Side-chain changes in a nanobody designed against a helix-turn-helix regulator

The starting design was a 115-residue nanobody modelled against a helix-turn-helix transcriptional regulator from Arcobacteraceae, which it met mainly through CDR2. All structures and binding outcomes described here were computed, and none was measured.

Target sequence: MKKINQKNIKEILNCELATVSRYLSGKREIKLSSALKVSKKLNVPVDIFTNADTQMKYFGKSFINTNIPNTKENIKV

Starting nanobody: QLQLVESGGGLVQAGGSMRLSCAASRNPGNYIVGWHRQAPGKQRELVAKGLYGIKEYADSVKGRFTISRDNTKNTVYLQMNSLKVEDTAVYYCAADDYLDGRTYWGQGTQVTVSS

Modelled complex:
């Protein structure tokens, strides 16, 4: 199984590790163009930034806080 | 052959709000869905796009507009708040297959913001 870390993303996005951590936790919104760049370069699903199961598969853990009930892939009114 | 139909446009007073809807003929699941607009005499510009809850906005609308989708209804939304006269345009729904570059467009809906 391919495993990635936050440093892989940091190098692709040319940003700080703290920014990557905020993207993965959802505390900071990543631009779709940046998410697509990471997905292409690391050959991972683009939802690595928003899907806890994807994060578990590729990082071995999830950064998403499940205590935020209205933060989901399908945002409702 | 994905079909997109916009609705919800019309006349609105500056400072007001409006929600556009885009009904897709089937689940737009893996497509980048988005909204573009074209004002008279200007080129069509991106307003908002999203995939898997990851969103991107033009600087001119950030903080005022929100894109969302409801895959159970095959519908994409654009919530527009704090509208300005310069937001007046025809708004187009788009779906883009980012793997092969094919883009599907709706017919557009007019939004007119009066002062």
């Amino acid at each position: 199984m391919k495993k990635i870390n936050q440093k892989n993303i940091k190098e692709i996005l040319n940003c700080e590790l703290a920014t990557v951590s905020r993207y993965l936790s959802g505390k900071r919104e990543i631009k779709l163009s940046s998410a697509l760049k990471v997905s292409k370069k690391l050959n991972v699903p683009v939802d690595i930034f928003t899907n806890a199961d994807t994060q578990m598969k590729y990082f071995g853990k999830s950064f998403i806080n499940t205590n935020i009930p209205n933060t989901k892939e399908n945002i409702k009114v | 052959q994905l079909q997109l139909v916009e609705s919800g446009g019309g006349l609105v007073q500056a400072g007001g709000s409006m929600r556009l809807s885009c009904a897709a003929s089937r689940n737009p699941g893996n497509y980048i869905v988005g909204w573009h607009r074209q004002a008279p005499g200007k080129q069509r510009e991106l307003v908002a796009k999203g995939l898997y809850g990851i969103k991107e906005y033009a600087d001119s609308v950030k903080g005022r507009f929100t894109i969302s989708r409801d895959n159970t209804k095959n519908t994409v939304y654009l919530q527009m708040n704090s509208l300005k006269v310069e937001d007046t345009a025809v708004y187009y729904c788009a779906a883009d297959d980012y793997l092969d570059g094919r883009t599907y467009w709706g017919q557009g809906t007019q939004v007119t913001v009066s002062s």

Numbering is sequential along each chain, with no antibody scheme. Binder residues I32, K49, L51 and I54 gathered around target L32, while binder E56 hydrogen-bonded to target L32 and S33. Binder Y52 lay against target V46 and D47, and Y98 reached from CDR3 to target L36. Each variant was compared with its parent, the best design up to that point.

The first variant, P28->V, changed a CDR1 proline with no lasting target contact. It was expected to be a stronger binder and became the parent. Valine made no lasting contact either, but the nanobody shifted, suggesting an indirect effect through loop shape.

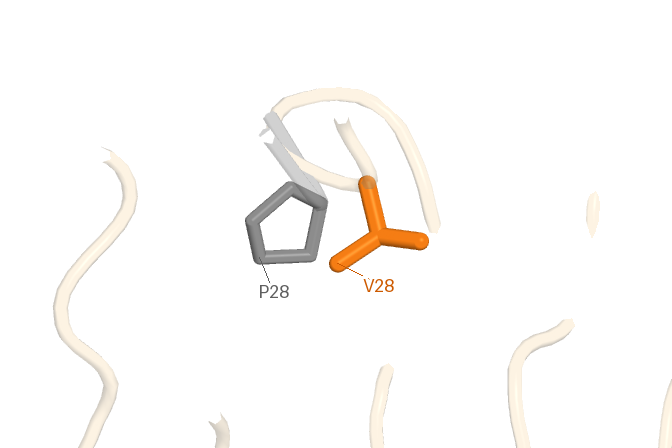
P28->V is shown with the old side chain gray and the new one orange; target residues, blue in other close-ups, are too distant to appear. Dashes in these pictures mark polar contacts in a single prediction; the text counts only contacts that most of the models share.

E56->A shortened the CDR2 glutamate that rested on target K31 and hydrogen-bonded to the L32 and S33 backbone and the S33 side chain. A far weaker binder was expected. No reliable binding position emerged, probably because alanine cannot replace a carboxylate's hydrogen bonds.

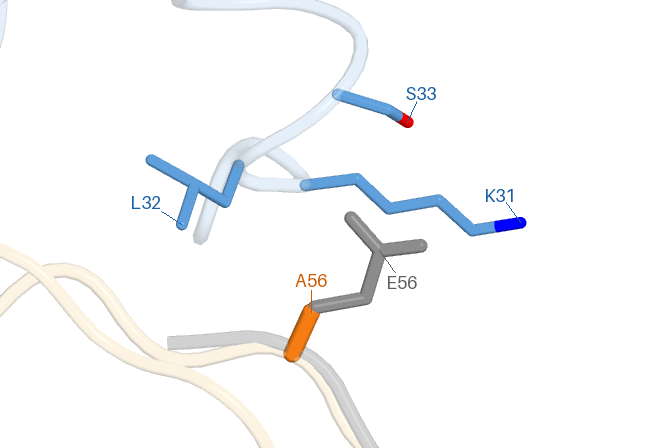
E56->A is overlaid on the parent's pose beside target K31, L32 and S33.

In CDR1, I32->Y replaced an isoleucine that touched target L36 in the parent. This variant was expected to bind far more weakly. It could not be placed with confidence, and the aromatic ring may have been too bulky.

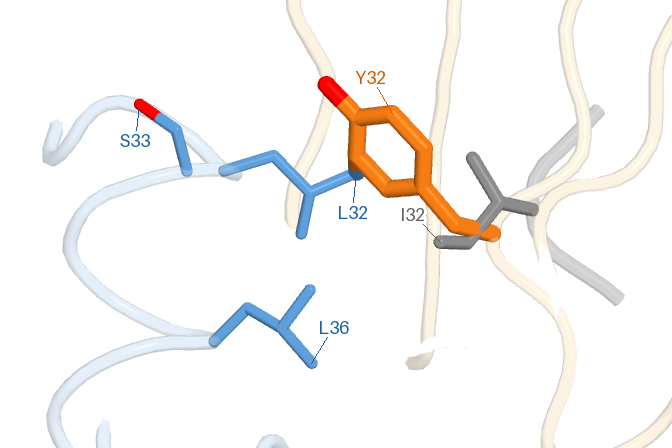
I32->Y is shown with target L32, S33 and L36.

E56->M returned to the glutamate bonded to target L32 and S33. The prediction was a much weaker binder, with no dependable pose. Methionine has similar reach, so length without the polar end group appeared insufficient.

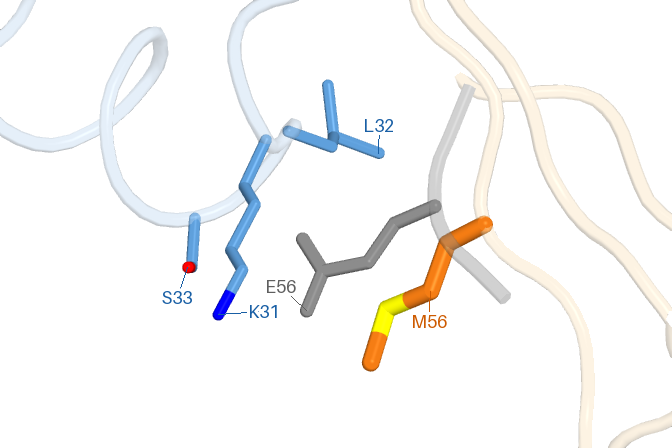
E56->M appears beside target K31, L32 and S33.

L51->A trimmed a CDR2 leucine lying against target L32 and V46. Binding was expected to be far weaker. The complex became uncertain, plausibly because a methyl group could not cover this hydrophobic surface.

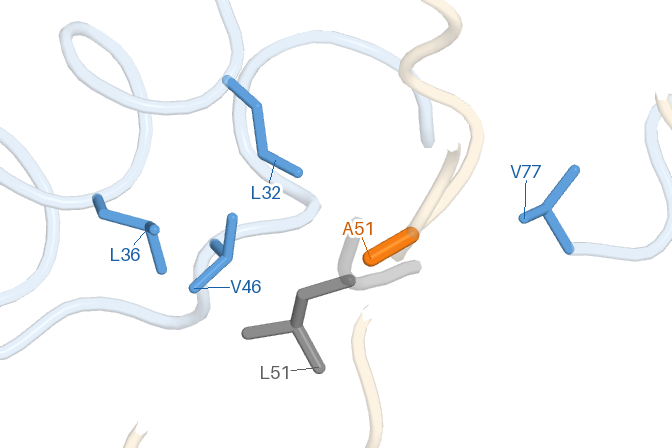
L51->A is shown with target L32, L36, V46 and V77.

Y52->L/Y98->R exchanged the tyrosine on target V46 and D47 and the one on target L36. The pair was expected to make a weaker binder. Leucine kept the old contacts, including a backbone hydrogen bond to target T50, but arginine only grazed L36. As the pose moved, binder R69 met target V77, binder I32 left target L36, and binder I54 left target A35 and T50. Poorer packing was a likely cause, though neither mutation was tested alone.

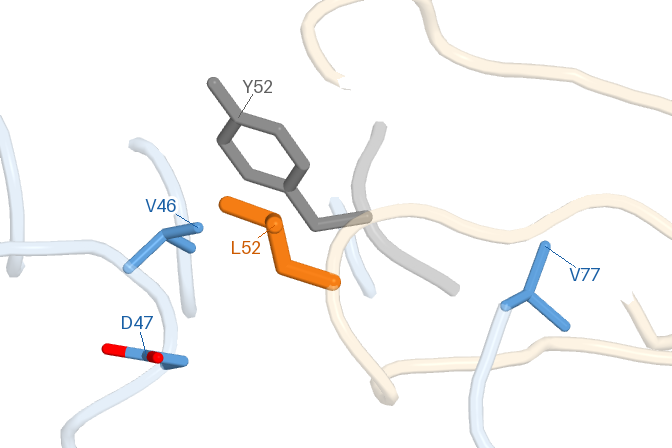
Y52->L is shown with target V46, D47 and V77.

K55->T altered a CDR2 lysine that only brushed target I30, K31 and L32. Expected to be a stronger binder, this variant became the parent. T55 formed a backbone-to-backbone hydrogen bond with target L32 and, along with binder R69, touched target V77. Such a bond does not require threonine, but the compact side chain may have eased a close approach.

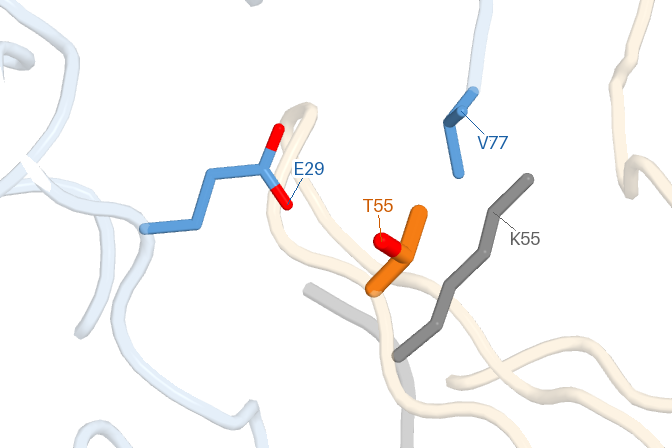
K55->T appears with target E29 and V77.

K49->M removed the charge from a CDR2 residue resting on target L32. Predicted binding was about the same, and the parent was retained. Methionine kept the contact, suggesting that the hydrocarbon part of lysine was what mattered.

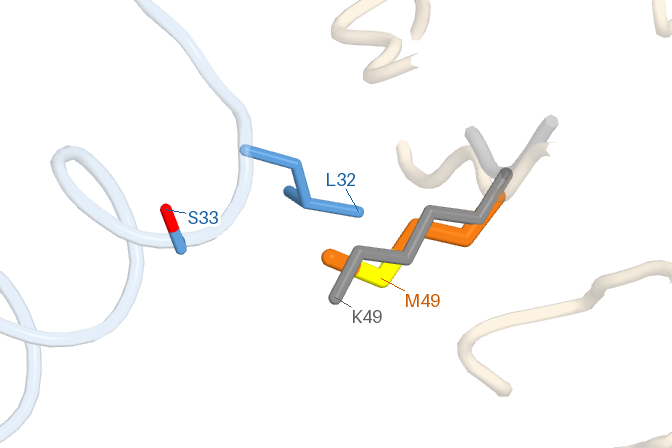
K49->M is shown beside target L32 and S33.

G50->W/T55->W replaced a glycine that skimmed target L32 and V77 and the threonine that contacted both. A far weaker binder was predicted. W50 scarcely reached target L32 and I75, while W55 kept the backbone bond but traded target V77 for E29. Binder K62 also came near target K31. Added bulk and repulsion between these lysines may both have contributed.

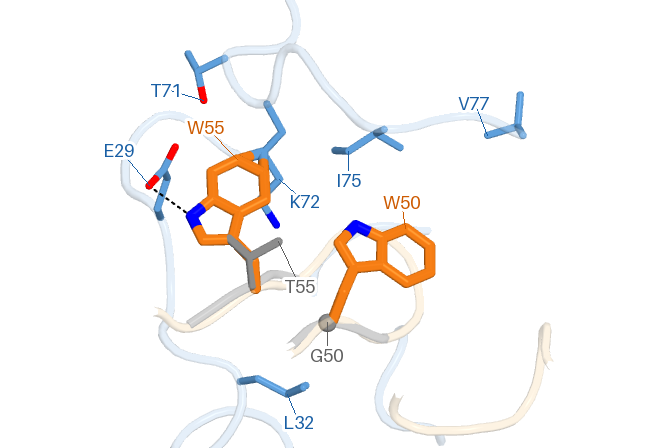
G50->W/T55->W is shown with target E29, L32, T71, K72, I75 and V77.

I32->P/G53->F changed an isoleucine then touching target L32 and L36 and a CDR2 glycine marginally touching target V77. The variant was expected to be much weaker and had no credible pose. Proline might have distorted CDR1, or phenylalanine crowded CDR2, but their effects could not be separated.

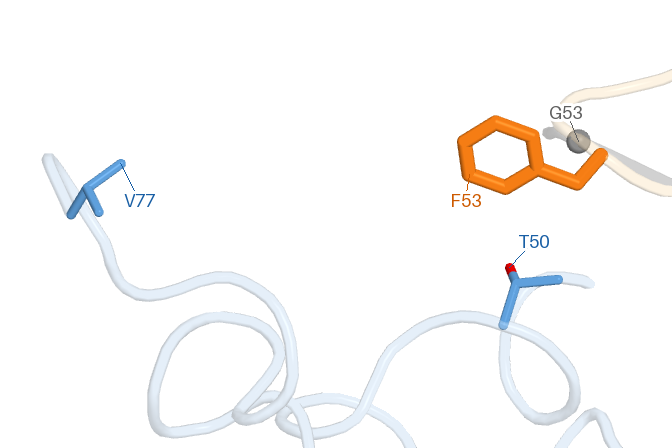
G53->F appears with target T50 and V77.

G29->A/G50->I added side chains to a CDR1 glycine without persistent contacts and to the glycine skimming target L32 and V77. A stronger binder was expected, and both mutations were carried forward. A29 still lacked a stable contact, while I50 met target K72. In the shifted pose, binder T55 and R69 left target V77, binder G53 and R69 gained backbone hydrogen bonds to target E73 and K72 respectively, and binder S68 met target I75. Better engagement of the target's C-terminal loop probably helped, although neither mutation could be credited alone.

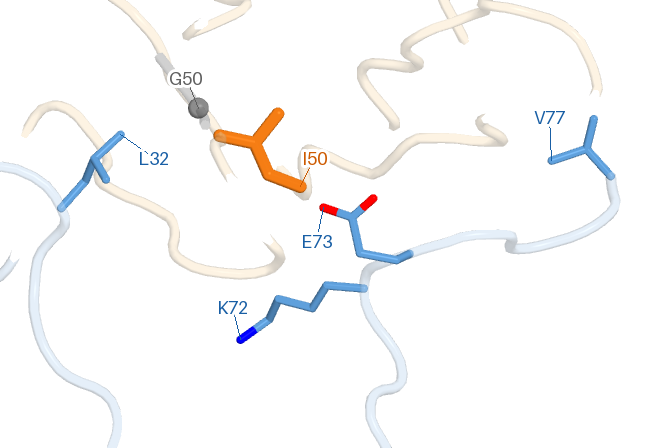
G50->I is shown with target L32, K72, E73 and V77.

N30->G/Y52->S altered a CDR1 asparagine with no consistent contact and the tyrosine on target V46 and D47. Expected binding fell sharply. Serine kept target D47 and the backbone bond to T50 but lost V46. Binder I50 also left target K72, and binder I54 left target A35 and T50. Losing the ring may have loosened the interface, though the new glycine could have contributed.

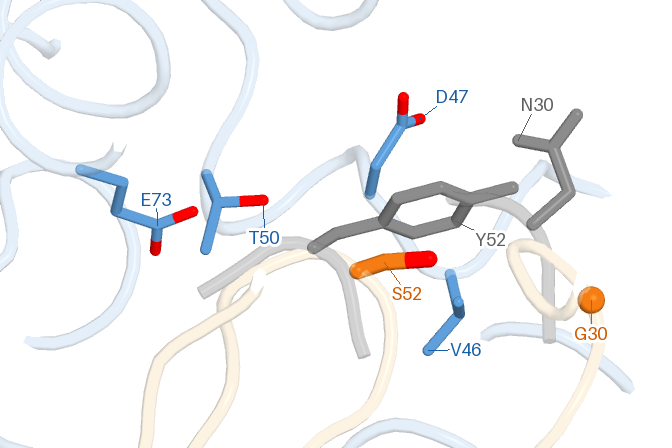
N30->G/Y52->S is shown with target V46, D47, T50 and E73.

I50->L swapped the isoleucine on target K72 for its isomer. The variant was expected to bind about as well as the parent, which was kept. Leucine only brushed target L32, K72 and E73, so close packing here seemed dispensable.

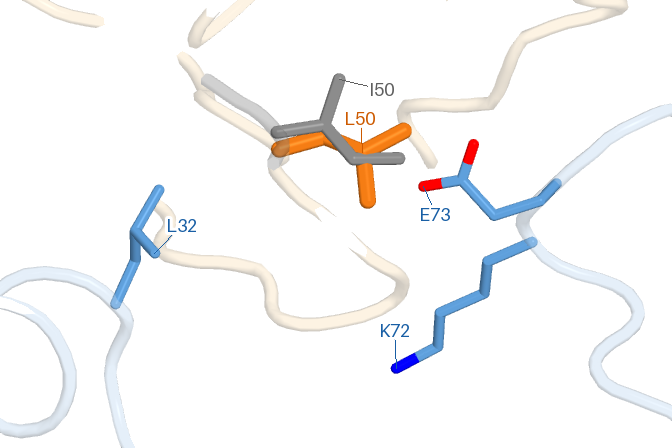
I50->L appears beside target L32, K72 and E73.

E56->W put a large aromatic group in place of the glutamate bonded to target L32 and S33. The expected result was a far weaker binder. As with alanine and methionine, no trustworthy pose emerged, pointing to a need for hydrogen-bond acceptors whatever the side chain's size.

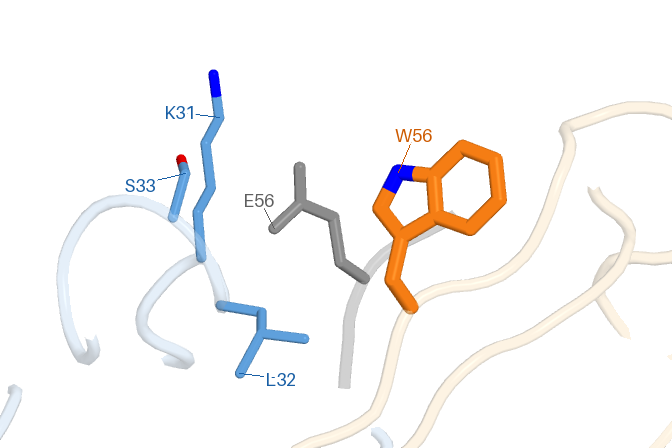
E56->W is shown with target K31, L32 and S33.

G53->A added a methyl group to the glycine that made a backbone hydrogen bond to target E73. It was expected to give a weaker binder. That bond survived, but the one between binder Y52 and target T50 disappeared, perhaps because the loop needed glycine's flexibility.

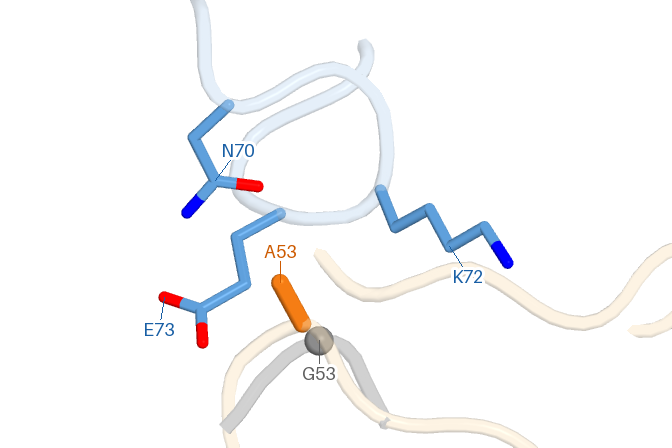
G53->A appears with target N70, K72 and E73.

I54->V shortened a CDR2 isoleucine nestled among target I30, L32, A35 and T50. Small as the change was, a far weaker binder was expected. Valine reached only I30 and L32, apparently leaving a largely hydrophobic pocket underfilled.

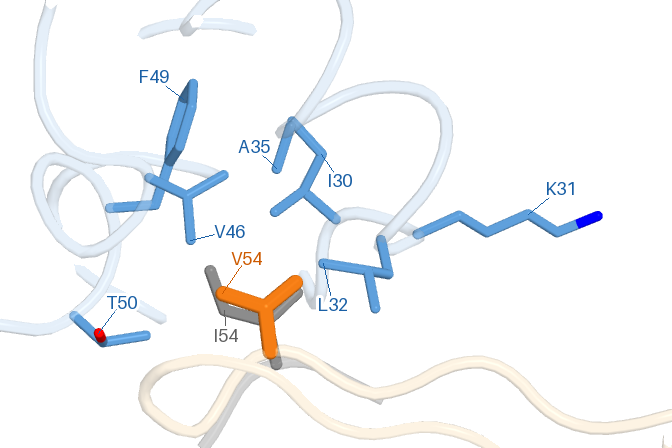
I54->V is shown among target I30, K31, L32, A35, V46, F49 and T50.

I54->V/T55->K combined that shortening with replacement of the threonine that bonded to target L32 and touched K72. Predicted binding was far weaker. Valine again missed target A35 and T50, while lysine kept the backbone bond but lost K72. The pose moved, and binder I50, G53 and S68 lost their contacts with the target's C-terminal loop. Since valine alone had been so costly, lysine's share was unclear.

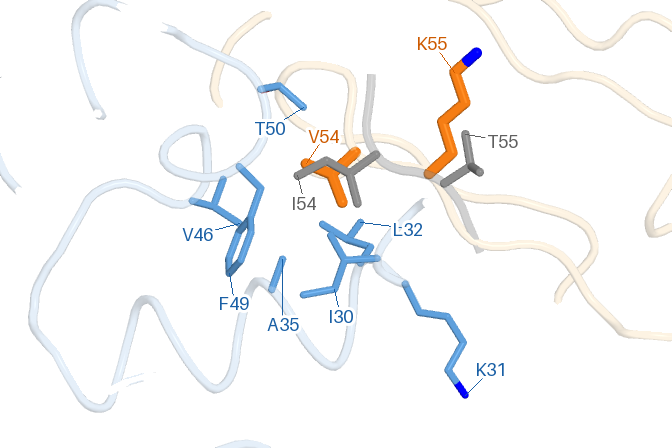
I54->V/T55->K is shown with target I30, K31, L32, A35, V46, F49 and T50.

I54->D introduced a charge where isoleucine met target I30, L32, A35 and T50. The variant was expected to be a much weaker binder. Its position could not be reliably modelled, consistent with the cost of burying a carboxylate among nonpolar groups.

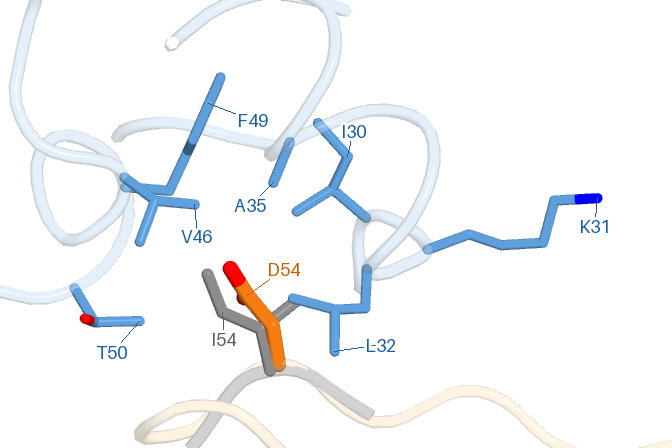
I54->D is overlaid on the parent's pose among target I30, K31, L32, A35, V46, F49 and T50.

G53->Q placed a long polar side chain on the glycine bonded to target E73. A weaker binder was predicted. Glutamine touched target K72, but the E73 bond was lost and the pose shifted, breaking the contacts of binder I32 with target L32 and binder I50 with target K72. As with alanine, binder Y52 lost its bond to target T50, again suggesting that glycine suited the loop's shape.

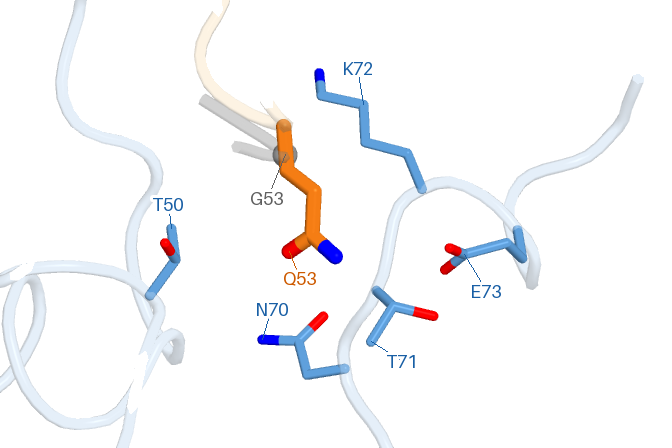
G53->Q appears with target T50, N70, T71, K72 and E73.

The best design overall carried P28->V/G29->A/G50->I/K55->T. It was expected to be a far stronger binder than the starting design, and its interface was predicted with moderate confidence.

Final nanobody: QLQLVESGGGLVQAGGSMRLSCAASRNVANYIVGWHRQAPGKQRELVAKILYGITEYADSVKGRFTISRDNTKNTVYLQMNSLKVEDTAVYYCAADDYLDGRTYWGQGTQVTVSS

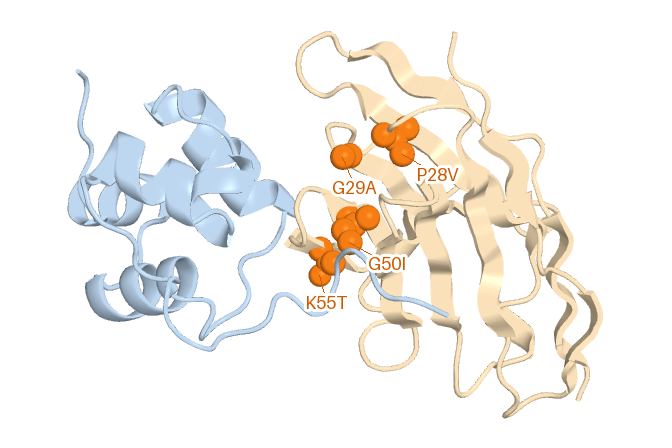
The final complex is shown with the target pale blue, the binder pale orange and the side chains that differ from the start as orange spheres.

For this target, the predictions favor a CDR2 that combines hydrophobic fit with a polar anchor. Binder L51 covers target L32 and V46, binder I54 fills the pocket lined by target I30, L32, A35 and T50, and binder E56 hydrogen-bonds to target L32 and S33. Around these, the preferred binder has a large side chain at 52, glycine at 53 and a compact threonine at 55, with I32 and Y98 covering target L36. Binder position 49 accepts lysine or methionine, and position 50 isoleucine or leucine. Framework residues S68 to N71 and Y77 extend the interface along the target's C-terminal loop, including a salt bridge from binder R69 to target E73.

The predictions disfavor replacing the binder's E56, shrinking L51 or I54, placing an acidic group at 54, adding a side chain at 53, or putting tyrosine at 32 or paired tryptophans at 50 and 55.